Side-chain replacements in a nanobody against a RelE/ParE family toxin

The target was a bacterial type II toxin-antitoxin system RelE/ParE family toxin.

Target sequence: MLSETFEVQFTDEAIANYDRLDADMKRRVNTALNTLVNNPLFGPNITKLHGRYAGLYRYRVGRYRIIYRIDKQHRKCIIRGIRTRGKAYAP

Starting nanobody, numbered sequentially rather than by an antibody scheme: EVQLVESGGGLVQPGGSLRLSCAASGGRLLFMPVGWFRQAPGKEREFVAAINPILGNIAYADSVKGRFTISADNSKNTAYLQMNSLKPEDTAVYYCAKVGALGASDWGQGTLVTVSS

Predicted complex (target, then binder):
């Protein structure tokens, strides 16, 4: 488990976003993170972002979006934010 | 950076139990994998157990499976190692550390566990 999957790392902003979630949404986000560590590139809830958000990905969890980037070299999935779809791309 | 402090070590008879604690400050355990390692006199430090609290993934060394249980209490920012059915060969200094893709870091100072009659 500590060798071939991606490591999840949170930015300070993503930690603050996570803390504001209720318990049910936290559990759902944790399940989503388990999916991401096995394959952060492709999946039914994953969208690669383009334009001014190039380099980022979005994972849908109900009304929330997990915004992340992938550091393939270090095998890290860096969570940039967890926000509602109307606010998902705010800095 | 996170600082990790181990506690709960002591002298215990074979077959006994101890619960080790790994208290964190300067960072949140919920967002990082943490592991327990041990070093017996004259031996190299060896892996014991690890937990990723947010993902729920847990791993154990074969030598401790079924006897040791790793857990985390996010409200106390503390990881635990419950050690049951202790044997003399479990005698070691136990360390907790942050575990990442590149290995273990941010080591604590260690807590001595002695299993002896």
């Amino acid at each position: 488990m500590l060798s071939e999957t991606f490591e999840v790392q949170f930015t300070d902003e993503a930690i603050a976003n996570y803390d504001r979630l209720d318990a049910d949404m936290k559990r759902r986000v944790n399940t989503a993170l388990n999916t991401l560590v096995n394959n952060p590139l492709f999946g039914p809830n994953i969208t690669k972002l383009h334009g001014r958000y190039a380099g980022l990905y979005r994972y849908r969890v109900g009304r929330y979006r997990i915004i992340y980037r992938i550091d393939k070299q270090h095998r890290k999935c860096i969570i940039r934010g967890i926000r509602t779809r109307g606010k998902a791309y705010a800095p | 950076e996170v600082q990790l402090v181990e506690s709960g070590g002591g002298l215990v008879q074979p077959g006994g139990s101890l619960r080790l604690s790994c208290a964190a400050s300067g960072g949140r355990l919920l967002f990082m994998p943490v592991g327990w390692f041990r070093q017996a006199p004259g031996k190299e430090r060896e892996f014991v157990a690890a937990i990723n609290p947010i993902l729920g993934n847990i791993a154990y060394a074969d030598s401790v499976k079924g006897r040791f249980t790793i857990s985390a209490d996010n409200s106390k920012n503390t990881a635990y190692l419950q050690m049951n059915s202790l044997k003399p060969e479990d005698t070691a200094v136990y360390y907790c550390a942050k575990v990442g893709a590149l290995g273990a870091s941010d080591w604590g100072q260690g807590t001595l566990v002695t299993v002896s009659s």

All structures and binding effects described here were computed, and none was measured.

The first candidate, Leu55Val/Ile58Ser in the binder's CDR2, had essentially unaltered computed binding. Leu55 had rested against the target's helical Leu33, Asn34 and Val37, with a backbone hydrogen bond to Asn34, and the shorter valine kept only a contact with Asn34. Position 58 made no lasting contact as either residue. The lost contacts carried no evident net cost, and the starting sequence remained the working design.

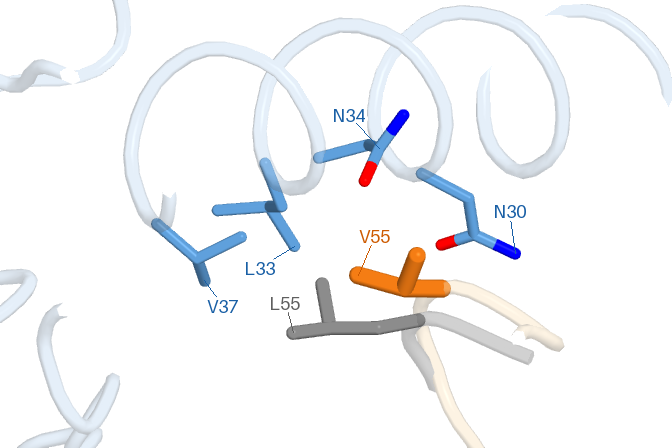
Leu55Val near target Asn30, Leu33, Asn34 and Val37, with the old side chain gray, the new one orange and target residues blue. In every panel, a dashed line is a polar contact in that particular model; the text follows the consensus of the predictions, so the two can differ.

With Phe31Leu in CDR1, predicted binding deteriorated. The phenylalanine ring had lain against the target's Phe10, Ile15 and Tyr18, a hydrophobic patch spanning a strand and a helix. The leucine variant could not be placed reliably on the target. Leucine is hydrophobic too, so the patch may have needed the ring's breadth or aromatic character.

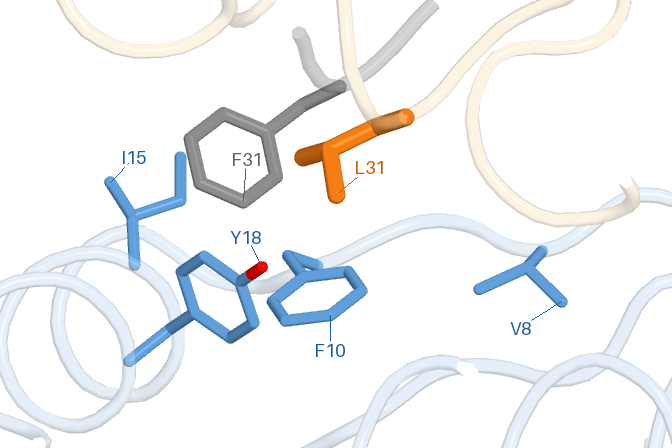
Phe31Leu with target Val8, Phe10, Ile15 and Tyr18.

When Leu55Ile was applied, modelled binding stayed flat. Isoleucine still met the target's Leu33 and Asn34, but lost leucine's contact with Val37 and its backbone hydrogen bond. This helix face seemed tolerant of different aliphatic shapes, and Leu55 stayed.

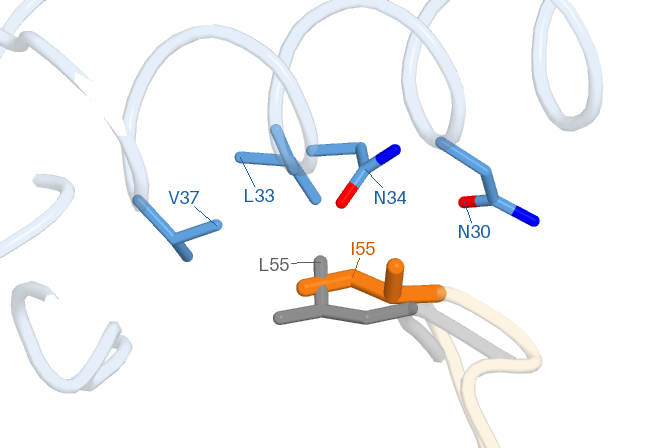
Leu55Ile with target Asn30, Leu33, Asn34 and Val37.

For Ile54Glu in CDR2, the predicted verdict was a loss. Ile54 had nestled among the target's Phe10, Tyr18 and Leu33 while hydrogen bonding through the backbone to Asn30. The variant's placement was uncertain, but burying a carboxylate among these largely nonpolar side chains would probably be costly.

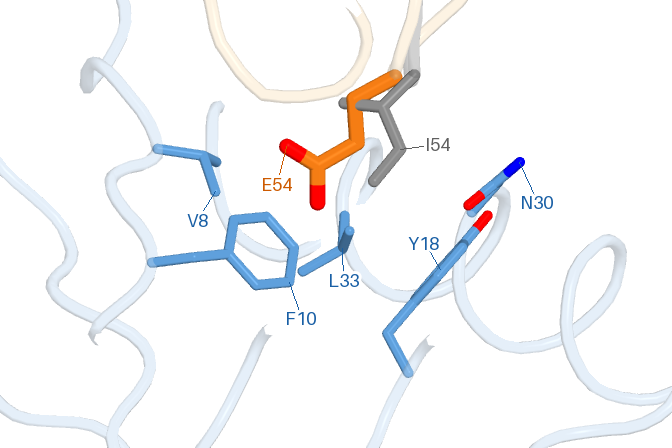
Ile54Glu laid onto the earlier design's pose, with target Val8, Phe10, Tyr18, Asn30 and Leu33.

What Asn57Lys did to predicted binding was improve it greatly. The CDR2 asparagine had contacted the target's Met1, whereas lysine only brushed Leu2, Glu4, Asn34, Val37 and Asn38. Elsewhere, binder Phe47 gained contact with Met1 and binder Leu30 left Tyr18. A positive charge near Glu4 may have helped, although such light contacts did not fully explain the gain. This became the working design.

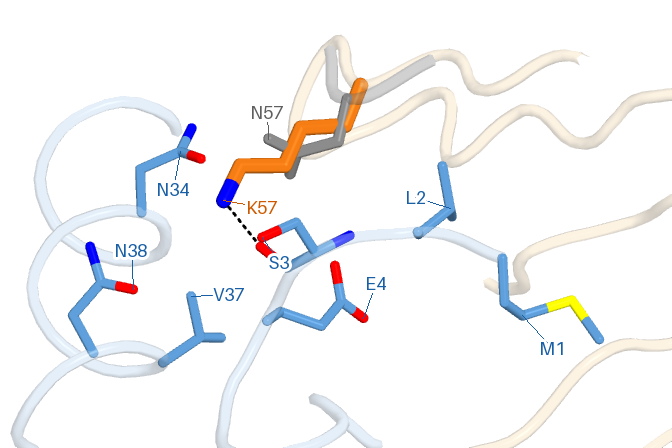
Asn57Lys with target Met1, Leu2, Ser3, Glu4, Asn34, Val37 and Asn38.

Where Phe31Ile was made, predicted affinity fell sharply. The ring that had covered the target's Phe10, Ile15 and Tyr18 was gone, and no dependable binding arrangement emerged. As with leucine, hydrophobicity alone appeared insufficient here.

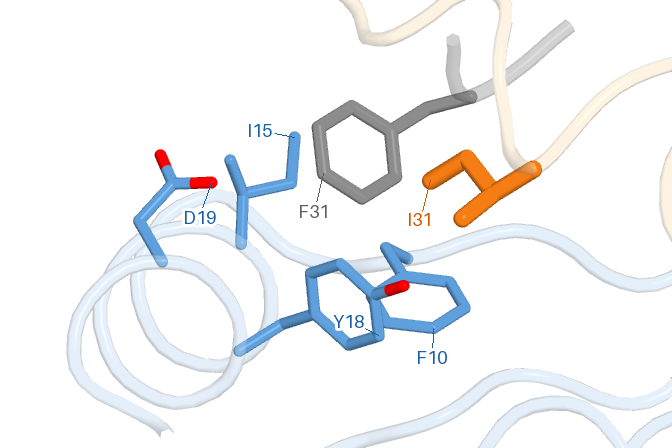
Phe31Ile with target Phe10, Ile15, Tyr18 and Asp19.

Pro33Ala in CDR1 gave much tighter computed binding. Proline had only grazed the target's Leu2, and alanine made no persistent contact. Binder Ile54 even lost its contact with Leu33, and binder Ala101 its contact with Arg75. The contacts therefore did not explain the result, though removing proline's backbone constraint may have let the loop settle better. Ala33 joined Lys57 in the working design.

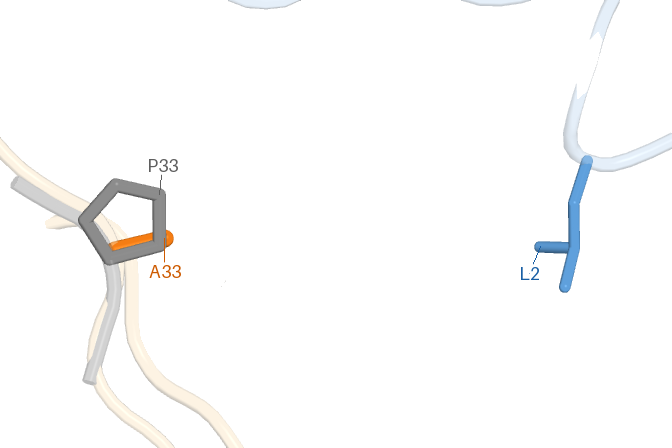
Pro33Ala with target Leu2.

With Ile54Leu, predicted binding persisted about unchanged. Leucine kept isoleucine's contacts with the target's Phe10, Tyr18 and Asn30, including the backbone hydrogen bond, and added Leu33. Binder Lys57 also came to rest against Glu4. The site apparently accepted either hydrophobic isomer, and the replacement was not kept at this stage.

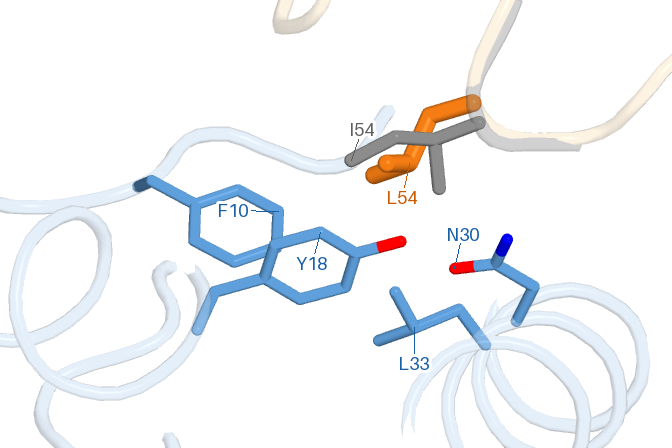
Ile54Leu with target Phe10, Tyr18, Asn30 and Leu33.

When Arg28Gln was applied in CDR1, modelled binding went down steeply. Arginine had formed a salt bridge with the target's helical Asp19, while glutamine merely skimmed Ile15. Glutamine is polar but shorter and uncharged, which suggested that the charge pair mattered.

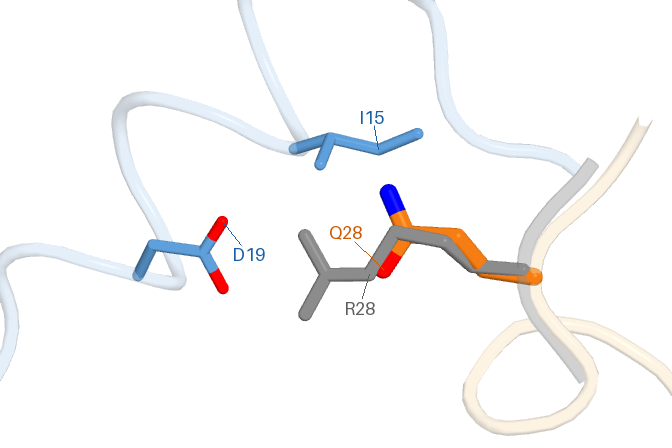
Arg28Gln with target Ile15 and Asp19.

For Arg28Gln/Lys98Asn, the predicted verdict was a large loss. The pair removed both the arginine that bridged to the target's Asp19 and a CDR3 lysine in light contact with Glu7, and the complex could not be modelled with confidence. Arg28Gln had been very damaging alone, so the effect of Lys98Asn could not be judged.

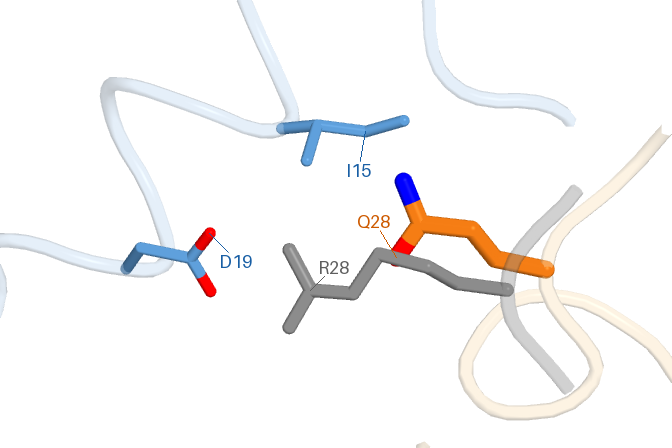
Arg28Gln, from the double replacement, with target Ile15 and Asp19.

Leu102Glu in CDR3 did essentially nothing to predicted binding. Leucine had leaned on the target's His74 and Arg75. Glutamate kept only His74, forming no salt bridge despite the basic residues nearby, while binder Ile54 regained Leu33. This site seemed to accept a charge without rewarding it, and Leu102 was retained.

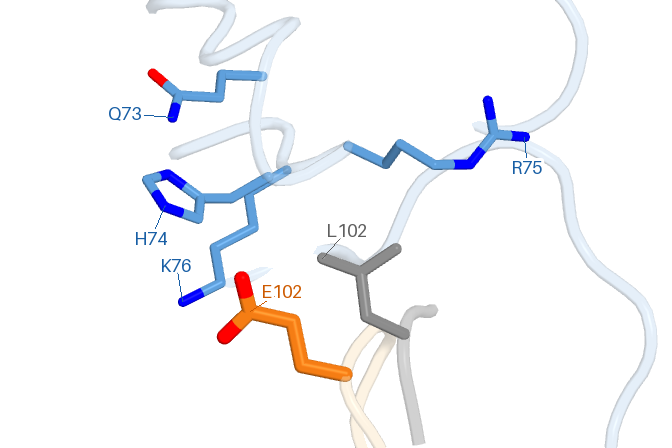
Leu102Glu with target Gln73, His74, Arg75 and Lys76.

Where Arg28Trp was made, predicted affinity dropped heavily. Tryptophan could not reproduce arginine's salt bridge to the target's Asp19, and the binder's position became uncertain. Neither a polar amide nor a large ring had substituted for arginine, which pointed again to the positive charge.

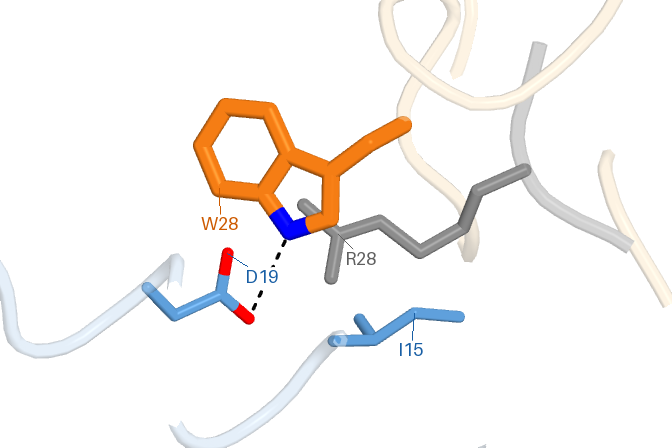
Arg28Trp with target Ile15 and Asp19.

Leu102Tyr gave weaker computed binding. Tyrosine contacted the target's His74 and Arg75 just as leucine had, but binder Ile54 lost its backbone hydrogen bond to Asn30. Since glutamate had been tolerated, bulk was a likelier cause than polarity, perhaps nudging the binder enough to disturb CDR2.

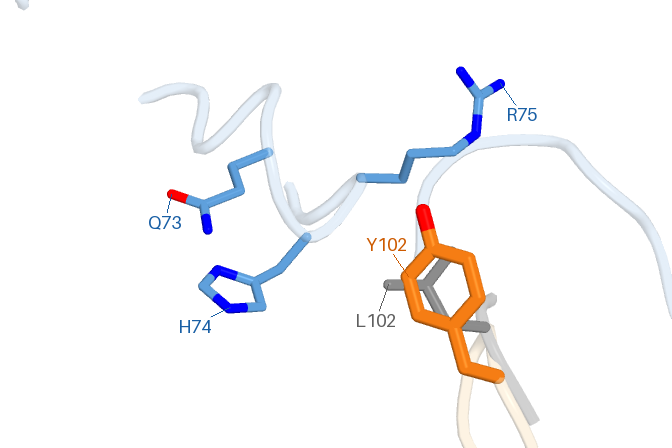
Leu102Tyr with target Gln73, His74 and Arg75.

With Ile54Leu/Lys57Arg, predicted binding improved. Leu54 made the same contacts as isoleucine. Lysine had only lightly met the target's Asn34 and Val37, but arginine hydrogen bonded to Asn34 and to the backbone of Leu2 and Ser3, and lay along Glu4. Binder Asn52 gained a hydrogen bond to Glu4, and binder Ala59 a contact with Leu2.

Ile54Leu alone had been neutral, so arginine was the likelier source of the gain, though it was not tested alone. Its guanidinium group can donate hydrogen bonds in several directions, plausibly tying the target's N-terminal loop to the helix. Both replacements entered the working design.

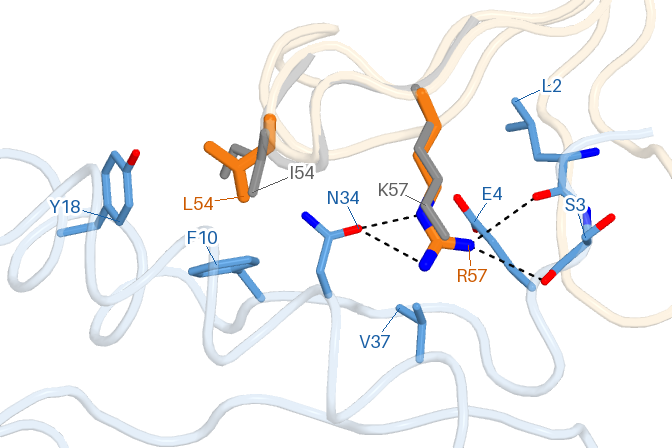
Ile54Leu/Lys57Arg with target Leu2, Ser3, Glu4, Phe10, Tyr18, Asn34 and Val37.

When Ala50Ile was applied in CDR2, modelled binding went far down. Alanine had fitted against the target's Leu2, yet the larger isoleucine made only glancing contact with Met1 and Leu2. Binder Asn52 lost its hydrogen bond to Glu4, Arg57 its close fit with Glu4, and Leu55 its contact with Val37, although binder Ala101 gained a backbone hydrogen bond to Glu7. The added bulk probably displaced the target's N-terminal loop.

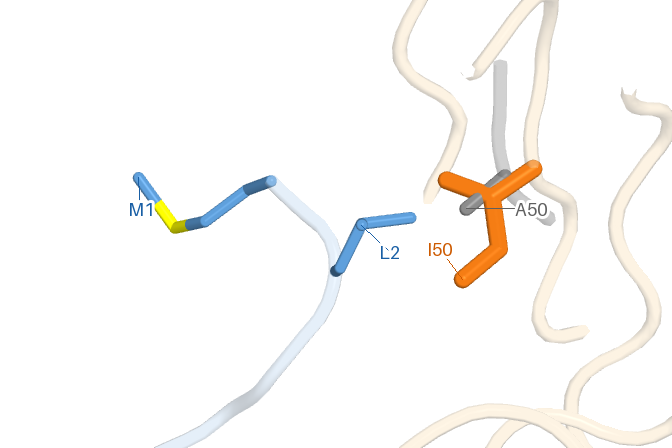
Ala50Ile with target Met1 and Leu2.

For Gly100Glu in CDR3, the predicted verdict was a heavy loss. Glycine had scarcely reached the target's Glu7. Glutamate formed a salt bridge with the target's Lys76, and binder Ala101 gained contact with Glu7. However, the binder lost the hydrogen bonds from Asn52 to Glu4 and from Leu54 to Asn30, along with the fit of Arg57 against Glu4. The new ion pair apparently did not compensate for disturbing CDR2, and losing glycine's flexibility may have added to the cost.

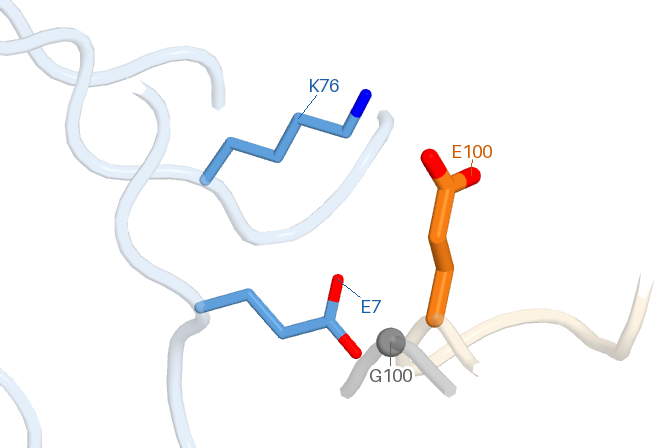
Gly100Glu with target Glu7 and Lys76.

Phe31Leu/Ala101Glu greatly reduced predicted binding. Phe31 had covered the target's Phe10, Ile15 and Tyr18, and Ala101 in CDR3 had sat against Phe6. The variant yielded no trustworthy placement. Phe31Leu had already been harmful in the starting sequence, so the share due to Ala101Glu remained unknown.

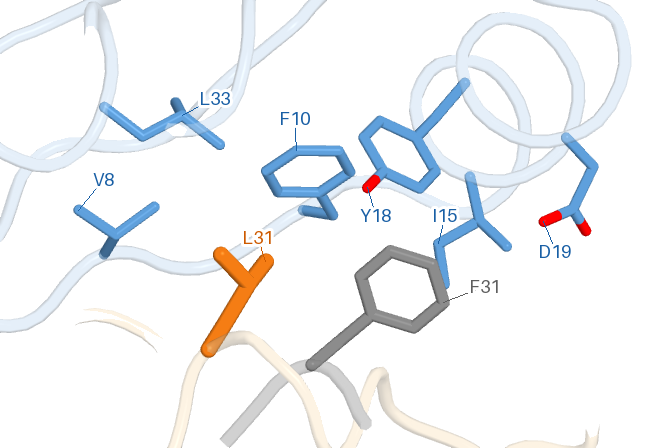
Phe31Leu, from the double replacement, with target Val8, Phe10, Ile15, Tyr18, Asp19 and Leu33.

The best design overall carried Pro33Ala/Ile54Leu/Asn57Arg. It was predicted to bind far better than the starting nanobody, with a confidently modelled interface.

Final sequence: EVQLVESGGGLVQPGGSLRLSCAASGGRLLFMAVGWFRQAPGKEREFVAAINPLLGRIAYADSVKGRFTISADNSKNTAYLQMNSLKPEDTAVYYCAKVGALGASDWGQGTLVTVSS

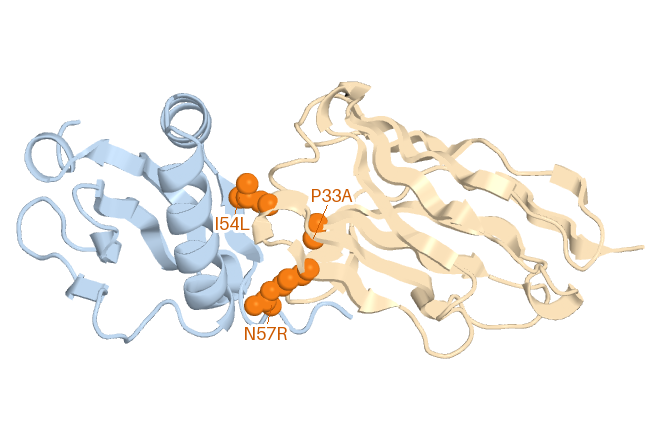
The final complex, with the target pale blue, the binder pale orange and side chains that differ from the start as orange spheres.

Against the target's hydrophobic patch around Phe10 and Tyr18, the predictions favored phenylalanine at binder position 31 and leucine or isoleucine at 54. They favored arginine at 28 to pair with Asp19. At 57 they favored a long, positively charged side chain, with arginine in the best design linking the target's N-terminal loop to Asn34. Near the target's Leu2, alanine was preferred at both 33 and 50. Position 55 tolerated several aliphatic residues and 102 accepted leucine or glutamate. Binder Phe37, Phe47, Ala59 and Val99 around the target's Met1, and Asn52 and Lys98 paired with Glu4 and Glu7, also contributed contacts, but were never varied individually.

The predictions argued against trading the ring at 31 for an aliphatic chain, removing the charge at 28, placing an acid at 54, or adding bulk at 50 or 102. They also disfavored glutamate in place of Gly100, where a new salt bridge came at the expense of the existing CDR2 contacts.